# A nanobody against an acidic helical surface of MazG

Covering a charged protein surface has a price: each buried carboxylate gives up water and needs a new partner, while the nonpolar patches between the charges call for close packing. This site on an NTP pyrophosphohydrolase MazG putative catalytic core domain-containing protein posed both problems. Its helices and adjoining loop mixed glutamates and aspartates with methionines, tyrosines and small residues.

Target sequence: MRHYELSIRPFRQVACDKEQALKPLEEAAEIYGAWQELIIHDGMTPDADARRAMLRDYVIDECVETIQAAVNMLAALTIEQGEIDMAIDRMDARNDMRGRF

Starting nanobody: QVQLQESGGGLVQPGGSLRLSCAASGFTSSIRLMYWVRQAPGEGREWVSVIRWKSGQIYYADSVKGRFTIARDNVKNTLYLLMDSLKSDDTAVYYCAARAFSFLTLKPYDHWGQGTQVTVSS

Predicted structure:
């Protein structure tokens, strides 16, 4: 089973406030917007591989930005690495029990 | 609301150059992609160039690659298309278009300029 490794630094300035808590929601919506651009066929020509490659990069970038926003939210809670590790272990155990891995 | 106004079209000889401008105004923070699109008489619309508004990543159609350059001026909220080595089959109405995304409705929507005529003839 493949793991994806991510090394994400939180922003230097984070705050536990409404703006910080809203950022993951905003970035997640951007993933959907970017994905719609990737799958749209509006009859224009050419539908070149290079254009599709750029739009694929757009979706990837928005996914990474969403992860960044979540990491910033964690940092705003003054979290320790051990707490993150335990949360991941709980998530993995639940998904294993549900047959998702 | 986003409003787009193109300018810079005209008549030019083959091998010549033109610079098209597209001034964006209104709620420009909603823009995700900006496009140059062209339509020759009796033909469908053709993607010429695309720019991702935030990252600046750019796509060019193969028919214009190496001859056309998209650029933007964030201070003026203006998108440019620099056209060099123009050919007769570049003759078309050129449109500036913006693809925006509504966070409230989760729907994409387009704004189009009125178009500017480019004519390349001997």
């Amino acid at each position: 089973m493949r793991h994806y490794e991510l090394s994400i630094r939180p922003f230097r300035q984070v705050a536990c406030d409404k703006e910080q808590a809203l950022k993951p929601l905003e970035e997640a919506a951007e993933i959907y917007g970017a994905w719609q651009e990737l799958i749209i066929h509006d009859g224009m020509t050419p539908d070149a591989d290079a254009r599709r490659a750029m739009l694929r990069d757009y979706v990837i970038d928005e996914c990474v930005e969403t992860i960044q926003a979540a990491v910033n939210m964690l940092a705003a809670l003054t979290i320790e690495q051990g707490e993150i590790d335990m949360a991941i272990d709980r998530m993995d155990a639940r998904n294993d029990m549900r047959g998702r891995f | 609301q986003v409003q787009l106004q193109e300018s810079g079209g005209g008549l030019v000889q083959p091998g010549g150059s033109l610079r098209l401008s597209c001034a964006a105004s209104g709620f420009t923070s909603s823009i995700r992609l900006m496009y140059w699109v062209r339509q020759a008489p009796g033909e469908g619309r053709e993607w010429v160039s695309v720019i991702r508004w935030k990252s600046g990543q750019i796509y060019y159609a193969d028919s214009v690659k190496g001859r056309f350059t998209i650029a933007r001026d964030n201070v003026k909220n203006t998108l440019y298309l620099l056209m060099d080595s123009l050919k007769s089959d570049d003759t078309a109405v050129y449109y500036c278009a913006a693809r925006a995304f509504s966070f409230l409705t989760l729907k994409p929507y387009d704004h189009w300029g009125q178009g500017t005529q480019v004519t390349v003839s001997s």

The verdicts on binding came from evaluating predicted structures, so neither structures nor outcomes were measured. Each step made replacements in the template, the best design up to that point. Numbering is sequential along each chain and follows no antibody scheme.

## 1. Y59F and F103T

Together, Y59F in CDR2 and F103T in CDR3 were computed to be unfavorable. The binder's Tyr59 had rested against target Ala48, Ala50 and Arg51, and its Phe103 against target Leu25, Glu26 and Ala29. The variant could not be placed reliably, and the costs of removing a hydroxyl and a ring could not be separated.

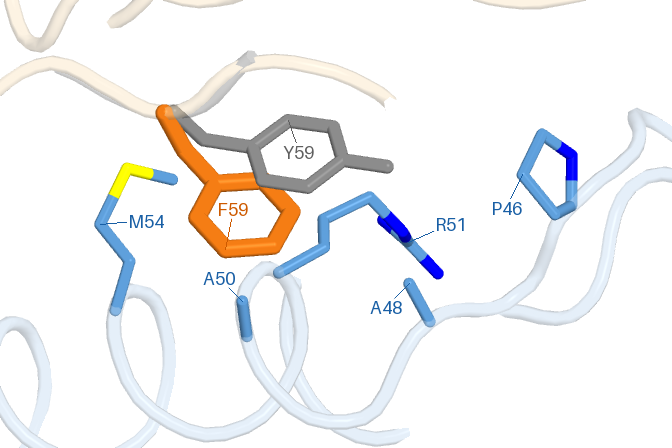
Y59F, laid onto the earlier pose, with the old side chain gray, the new one orange, and target residues including Ala50 and Arg51 blue. The close-ups each come from a single predicted structure, whose polar contacts are dashed; the text goes by what most predictions agree on, which may be fewer bonds.

## 2. R32K and Y59L

R32K in CDR1 with Y59L was favored by the calculation and became the template. The binder's Lys32 preserved the salt bridge to target Glu30. Its Leu59 still met target Ala50 and Arg51 but exchanged Ala48 for Met54, a natural partner for an aliphatic chain. Other contacts shifted too, and neither replacement could be credited alone.

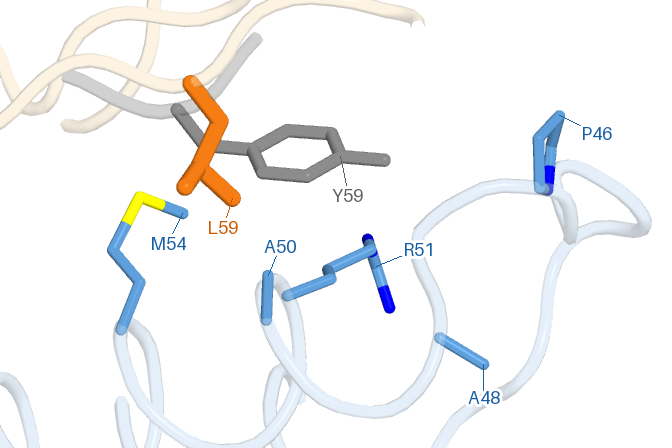
Y59L beside target Ala48, Ala50, Arg51 and Met54.

## 3. V50T and R52E

The CDR2 pair V50T and R52E was predicted to be very harmful. Both original residues had touched target Met54, and the arginine had also lain against target Tyr58 and paired with Asp61. No dependable complex emerged. Placing a carboxylate near that aspartate plausibly caused repulsion, although the more polar threonine may have contributed.

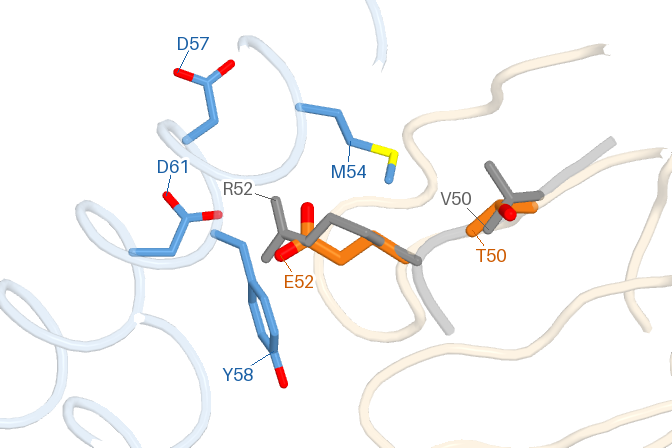
R52E and V50T with target Met54, Asp57, Tyr58 and Asp61.

## 4. R52Q and L106F

The calculation strongly disfavored R52Q combined with L106F. Glutamine lacked the charge that binder Arg52 had offered target Asp61, while phenylalanine enlarged a CDR3 residue that had only grazed target Ala29, Tyr32 and Gln36. The variant's placement was uncertain, and either change could have been responsible.

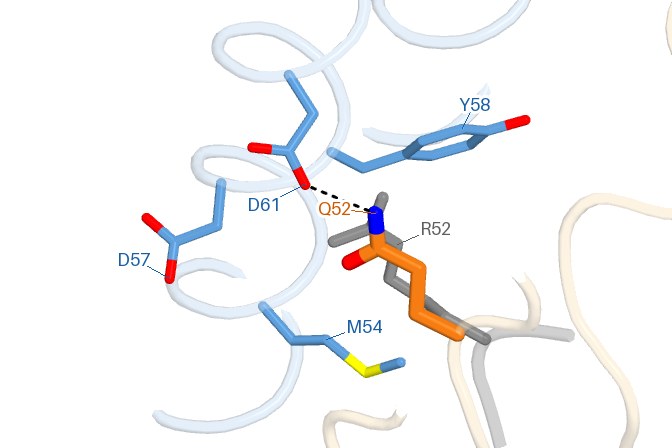
R52Q near target Met54, Tyr58 and Asp61.

## 5. F101Y

F101Y alone was computed to be highly unfavorable. In CDR3, Phe101 had covered target Ala29, Glu30 and Gly33, where small residues let a ring approach the helix. An added hydroxyl may have been costly to remove from water there, but no reliable model was available to confirm this.

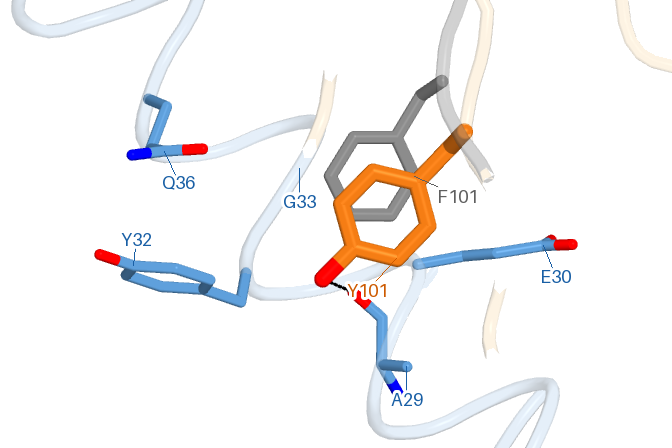
F101Y with target Ala29, Glu30 and Gly33.

## 6. R99Y

R99Y, also in CDR3, was predicted to be harmful. The arginine had formed a salt bridge with target Glu37. Tyrosine kept the packing there and added packing and a backbone hydrogen bond at target Gly33. Among other shifts, binder Gln57 lost its hydrogen bond to target Asp57. Neutral contacts apparently did not repay the lost charge pair.

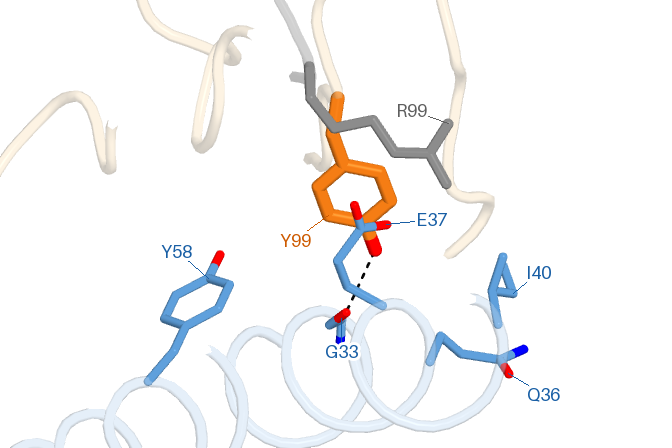
R99Y among target Gly33, Gln36 and Glu37.

## 7. L106S

L106S was strongly disfavored by the calculation. The binder's Leu106 had merely brushed target Ala29, Tyr32 and Gln36, yet serine left the complex without a trustworthy arrangement. Such light contacts did not explain so large an effect.

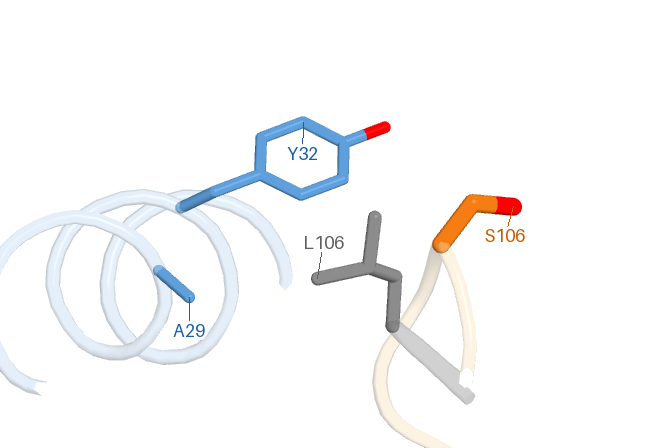
L106S beside target Ala29 and Tyr32.

## 8. P108H

P108H in CDR3 was predicted to be helpful and was carried forward. Proline had scarcely reached target Gln36 and Glu37. Histidine packed against and hydrogen-bonded to both, and did the same at the backbone of target Gly33. Its imidazole, able to donate and accept hydrogen bonds, probably suited this polar patch. Binder Lys32 and Leu106 also gained contacts with target Tyr58 and Tyr32, respectively.

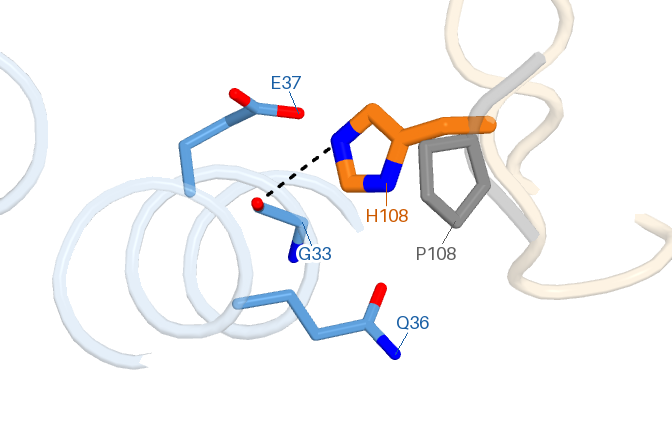
P108H with target Gly33, Gln36 and Glu37.

## 9. L33F and L59Y

L33F in CDR1 with the reversion L59Y was computed to be unfavorable. Binder residue 33 traded target Glu37 for Met54, Leu55 and Tyr58. The restored tyrosine hydrogen-bonded to the backbone of target Ala50 but lost Arg51. Binder His108 also surrendered its bond to target Gly33 and its packing against Gln36, losses that may have outweighed the gains.

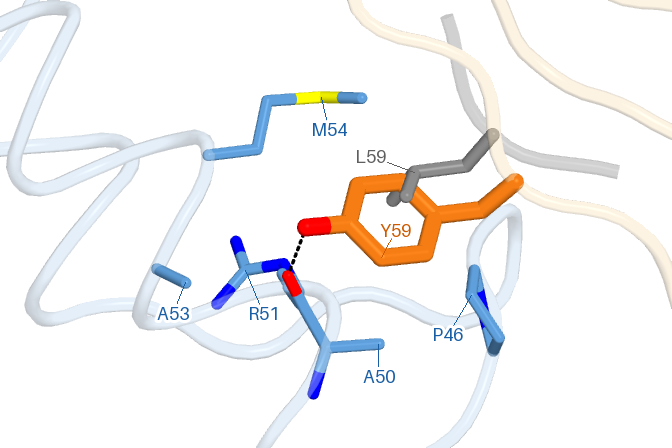
L59Y near target Ala50, Arg51 and Met54.

## 10. L33M and Q57R

L33M and Q57R together were predicted to be very harmful. The methionine met target Met54 and Tyr58 in place of Glu37, and the CDR2 arginine turned a hydrogen bond with target Asp57 into a salt bridge. Binder His108 loosened from target Gly33 and Gln36 and bonded to Tyr58. This rearrangement may have mattered, but it did not clearly account for the size of the decline.

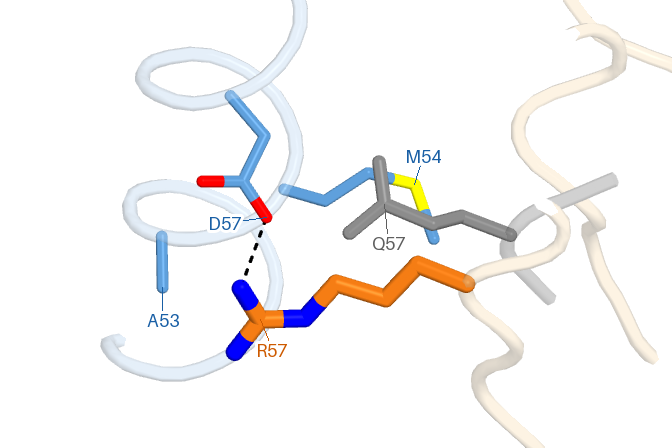
Q57R with target Ala53, Met54 and Asp57.

## 11. R52Y and F103R

The calculation heavily disfavored R52Y with F103R. The binder's Arg103 formed salt bridges to target Glu26 and Glu30, where phenylalanine had touched only Glu26. Its Tyr52 lay against target Met54 and Leu55 but gave up Tyr58 and the Asp61 salt bridge. The whole nanobody shifted and shed other contacts, suggesting that charge pairs were not interchangeable across the site.

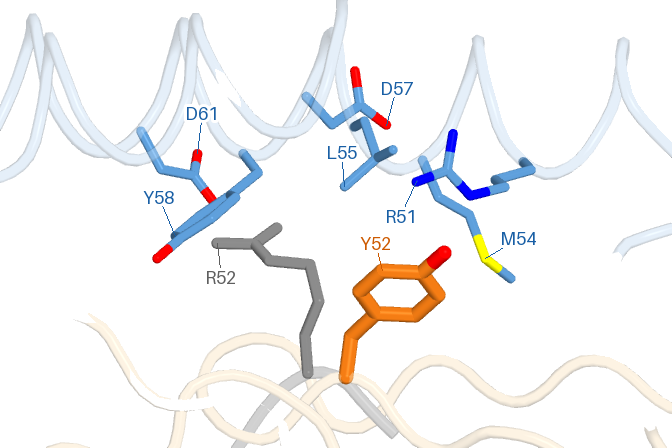
R52Y among target Met54, Leu55, Tyr58 and Asp61.

## 12. L33F and Y35H

The CDR1 pair L33F and Y35H was computed to be favorable and entered the template. The binder's Phe33 reached target Met54, Leu55 and Tyr58, this time retaining Glu37, while its His35 kept tyrosine's contact with target Met44. The smaller neighbor may have made room for the new ring, although neither replacement was tested alone.

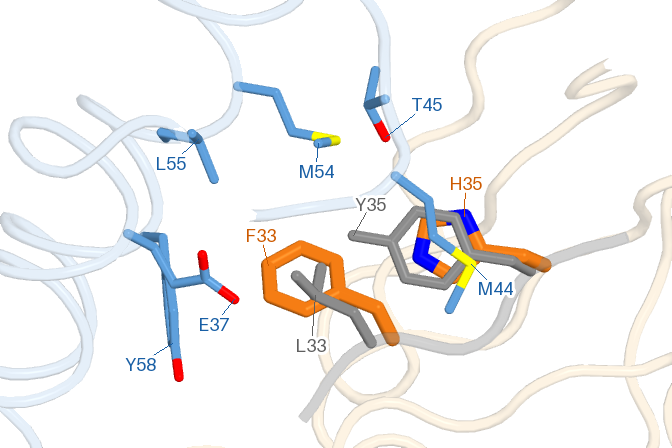
L33F and Y35H with target Glu37, Met44, Met54, Leu55 and Tyr58.

## 13. Q57R and R99K

Combining Q57R with R99K was predicted to be very harmful. The binder's Arg57 again paired with target Asp57. Its Lys99 paired only with target Glu37, whereas arginine's broad guanidinium had spanned Glu37 and Asp42. That lost bridge was a plausible cost, but Q57R had now accompanied two large declines.

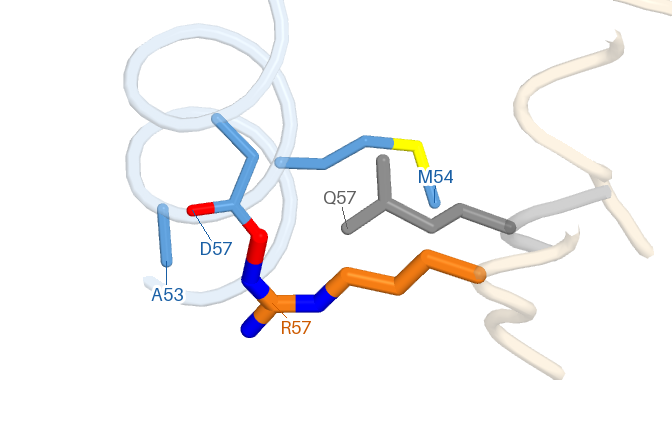
Q57R beside target Ala53, Met54 and Asp57.

## 14. Q57V and L106Q

Q57V with L106Q was computed to be highly unfavorable. Valine still touched target Met54 but could not hydrogen-bond to Asp57, and glutamine only skimmed target Tyr32, where leucine had packed. The pair probably mismatched polarity in both places, though their shares of the loss were unknown.

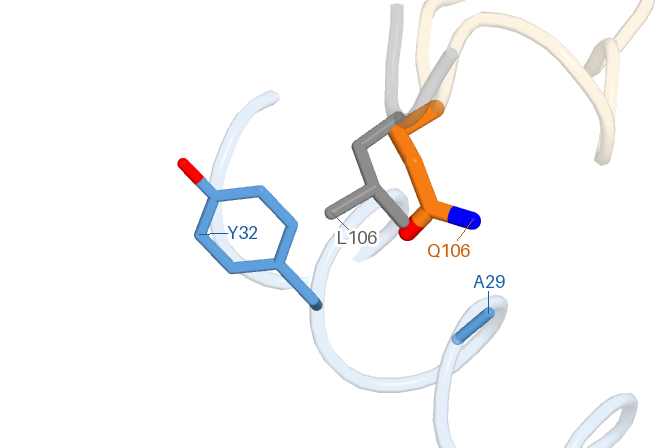
L106Q near target Ala29 and Tyr32.

## 15. Q57I and L106M

Q57I with L106M was disfavored by the calculation. Isoleucine met target Met54 and Asp57 without a hydrogen bond, while methionine kept target Tyr32 and added Ala29. Retained nonpolar packing, along with new bonds from binder Arg52 and Ser55 to target Asp57, may explain why the decline was milder than in step 14.

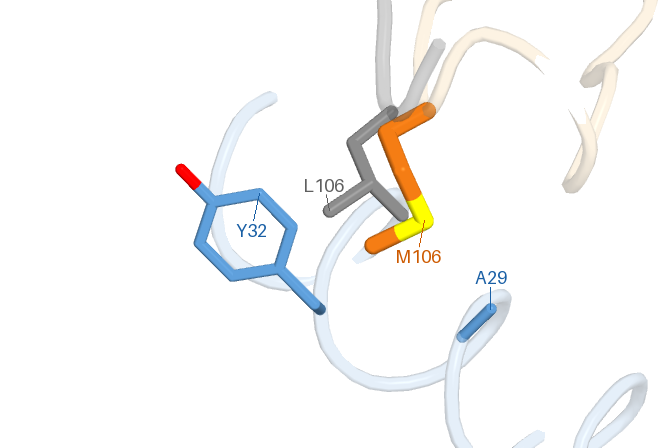
L106M with target Ala29 and Tyr32.

## 16. L59F and F101Y

L59F with F101Y was predicted to be harmful. The binder's Phe59 kept target Ala50 and Arg51 but lost Met54. Its Tyr101 retained phenylalanine's contacts and hydrogen-bonded to the backbone of target Ala29 and Gly33. Tyrosine could therefore fit, but its bonds perhaps failed to repay the loss of water.

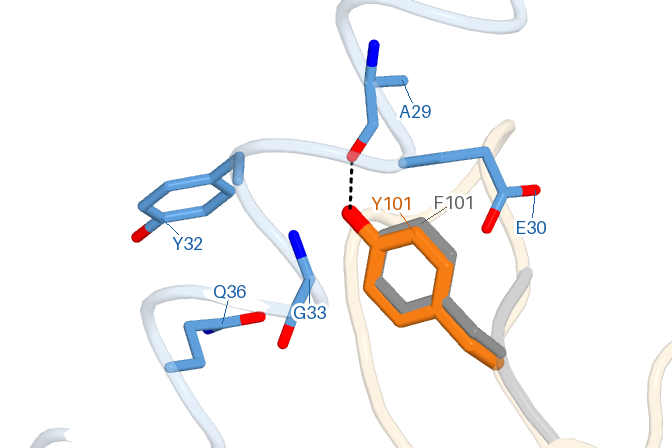
F101Y beside target Ala29, Glu30 and Gly33.

## What the target asked of a binder

The best design came from step 12 and carried R32K, L33F, Y35H, Y59L and P108H. It was computed to be far more favorable than the start, with a confidently predicted interface.

Final sequence: QVQLQESGGGLVQPGGSLRLSCAASGFTSSIKFMHWVRQAPGEGREWVSVIRWKSGQILYADSVKGRFTIARDNVKNTLYLLMDSLKSDDTAVYYCAARAFSFLTLKHYDHWGQGTQVTVSS

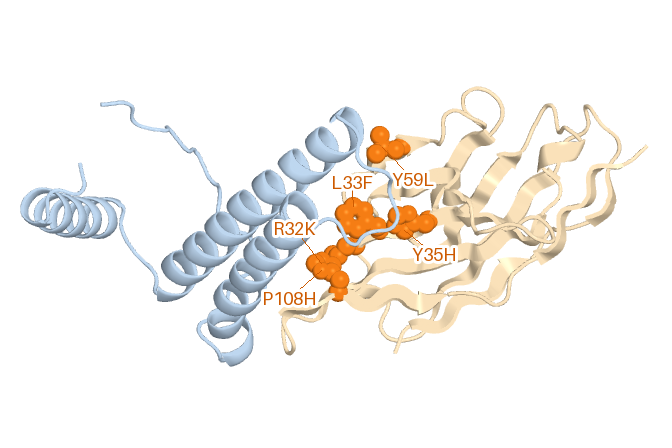
The final complex, with the target pale blue, the binder pale orange, and side chains that differ from the start as orange spheres.

The predictions favored positive charge in particular places: binder Lys32 against target Glu30, Arg52 against Asp61, Lys54 against Glu65, and Arg99 between Glu37 and Asp42. They also favored the binder's neutral Gln57 facing target Asp57, and its His108 against target Gly33 and Gln36, although the histidine's earlier hydrogen bonds were not evident in the final model.

Between the charges, the favored design used nonpolar packing. Binder Phe33 and Leu59 converged on target Met54, while binder His35, Trp47 and Trp112 helped enclose target Met44. Binder Phe101, Phe103 and Leu106 covered the target helix from Glu26 to Gly33.

The calculations disfavored designs that replaced the binder's Arg52, Gln57 or Arg99, added a hydroxyl at 101, made 106 polar, or returned a ring to 59. Of these replacements, only R99Y, F101Y and L106S were judged in isolation. Additional salt bridges gave no predicted advantage when established contacts were lost alongside them.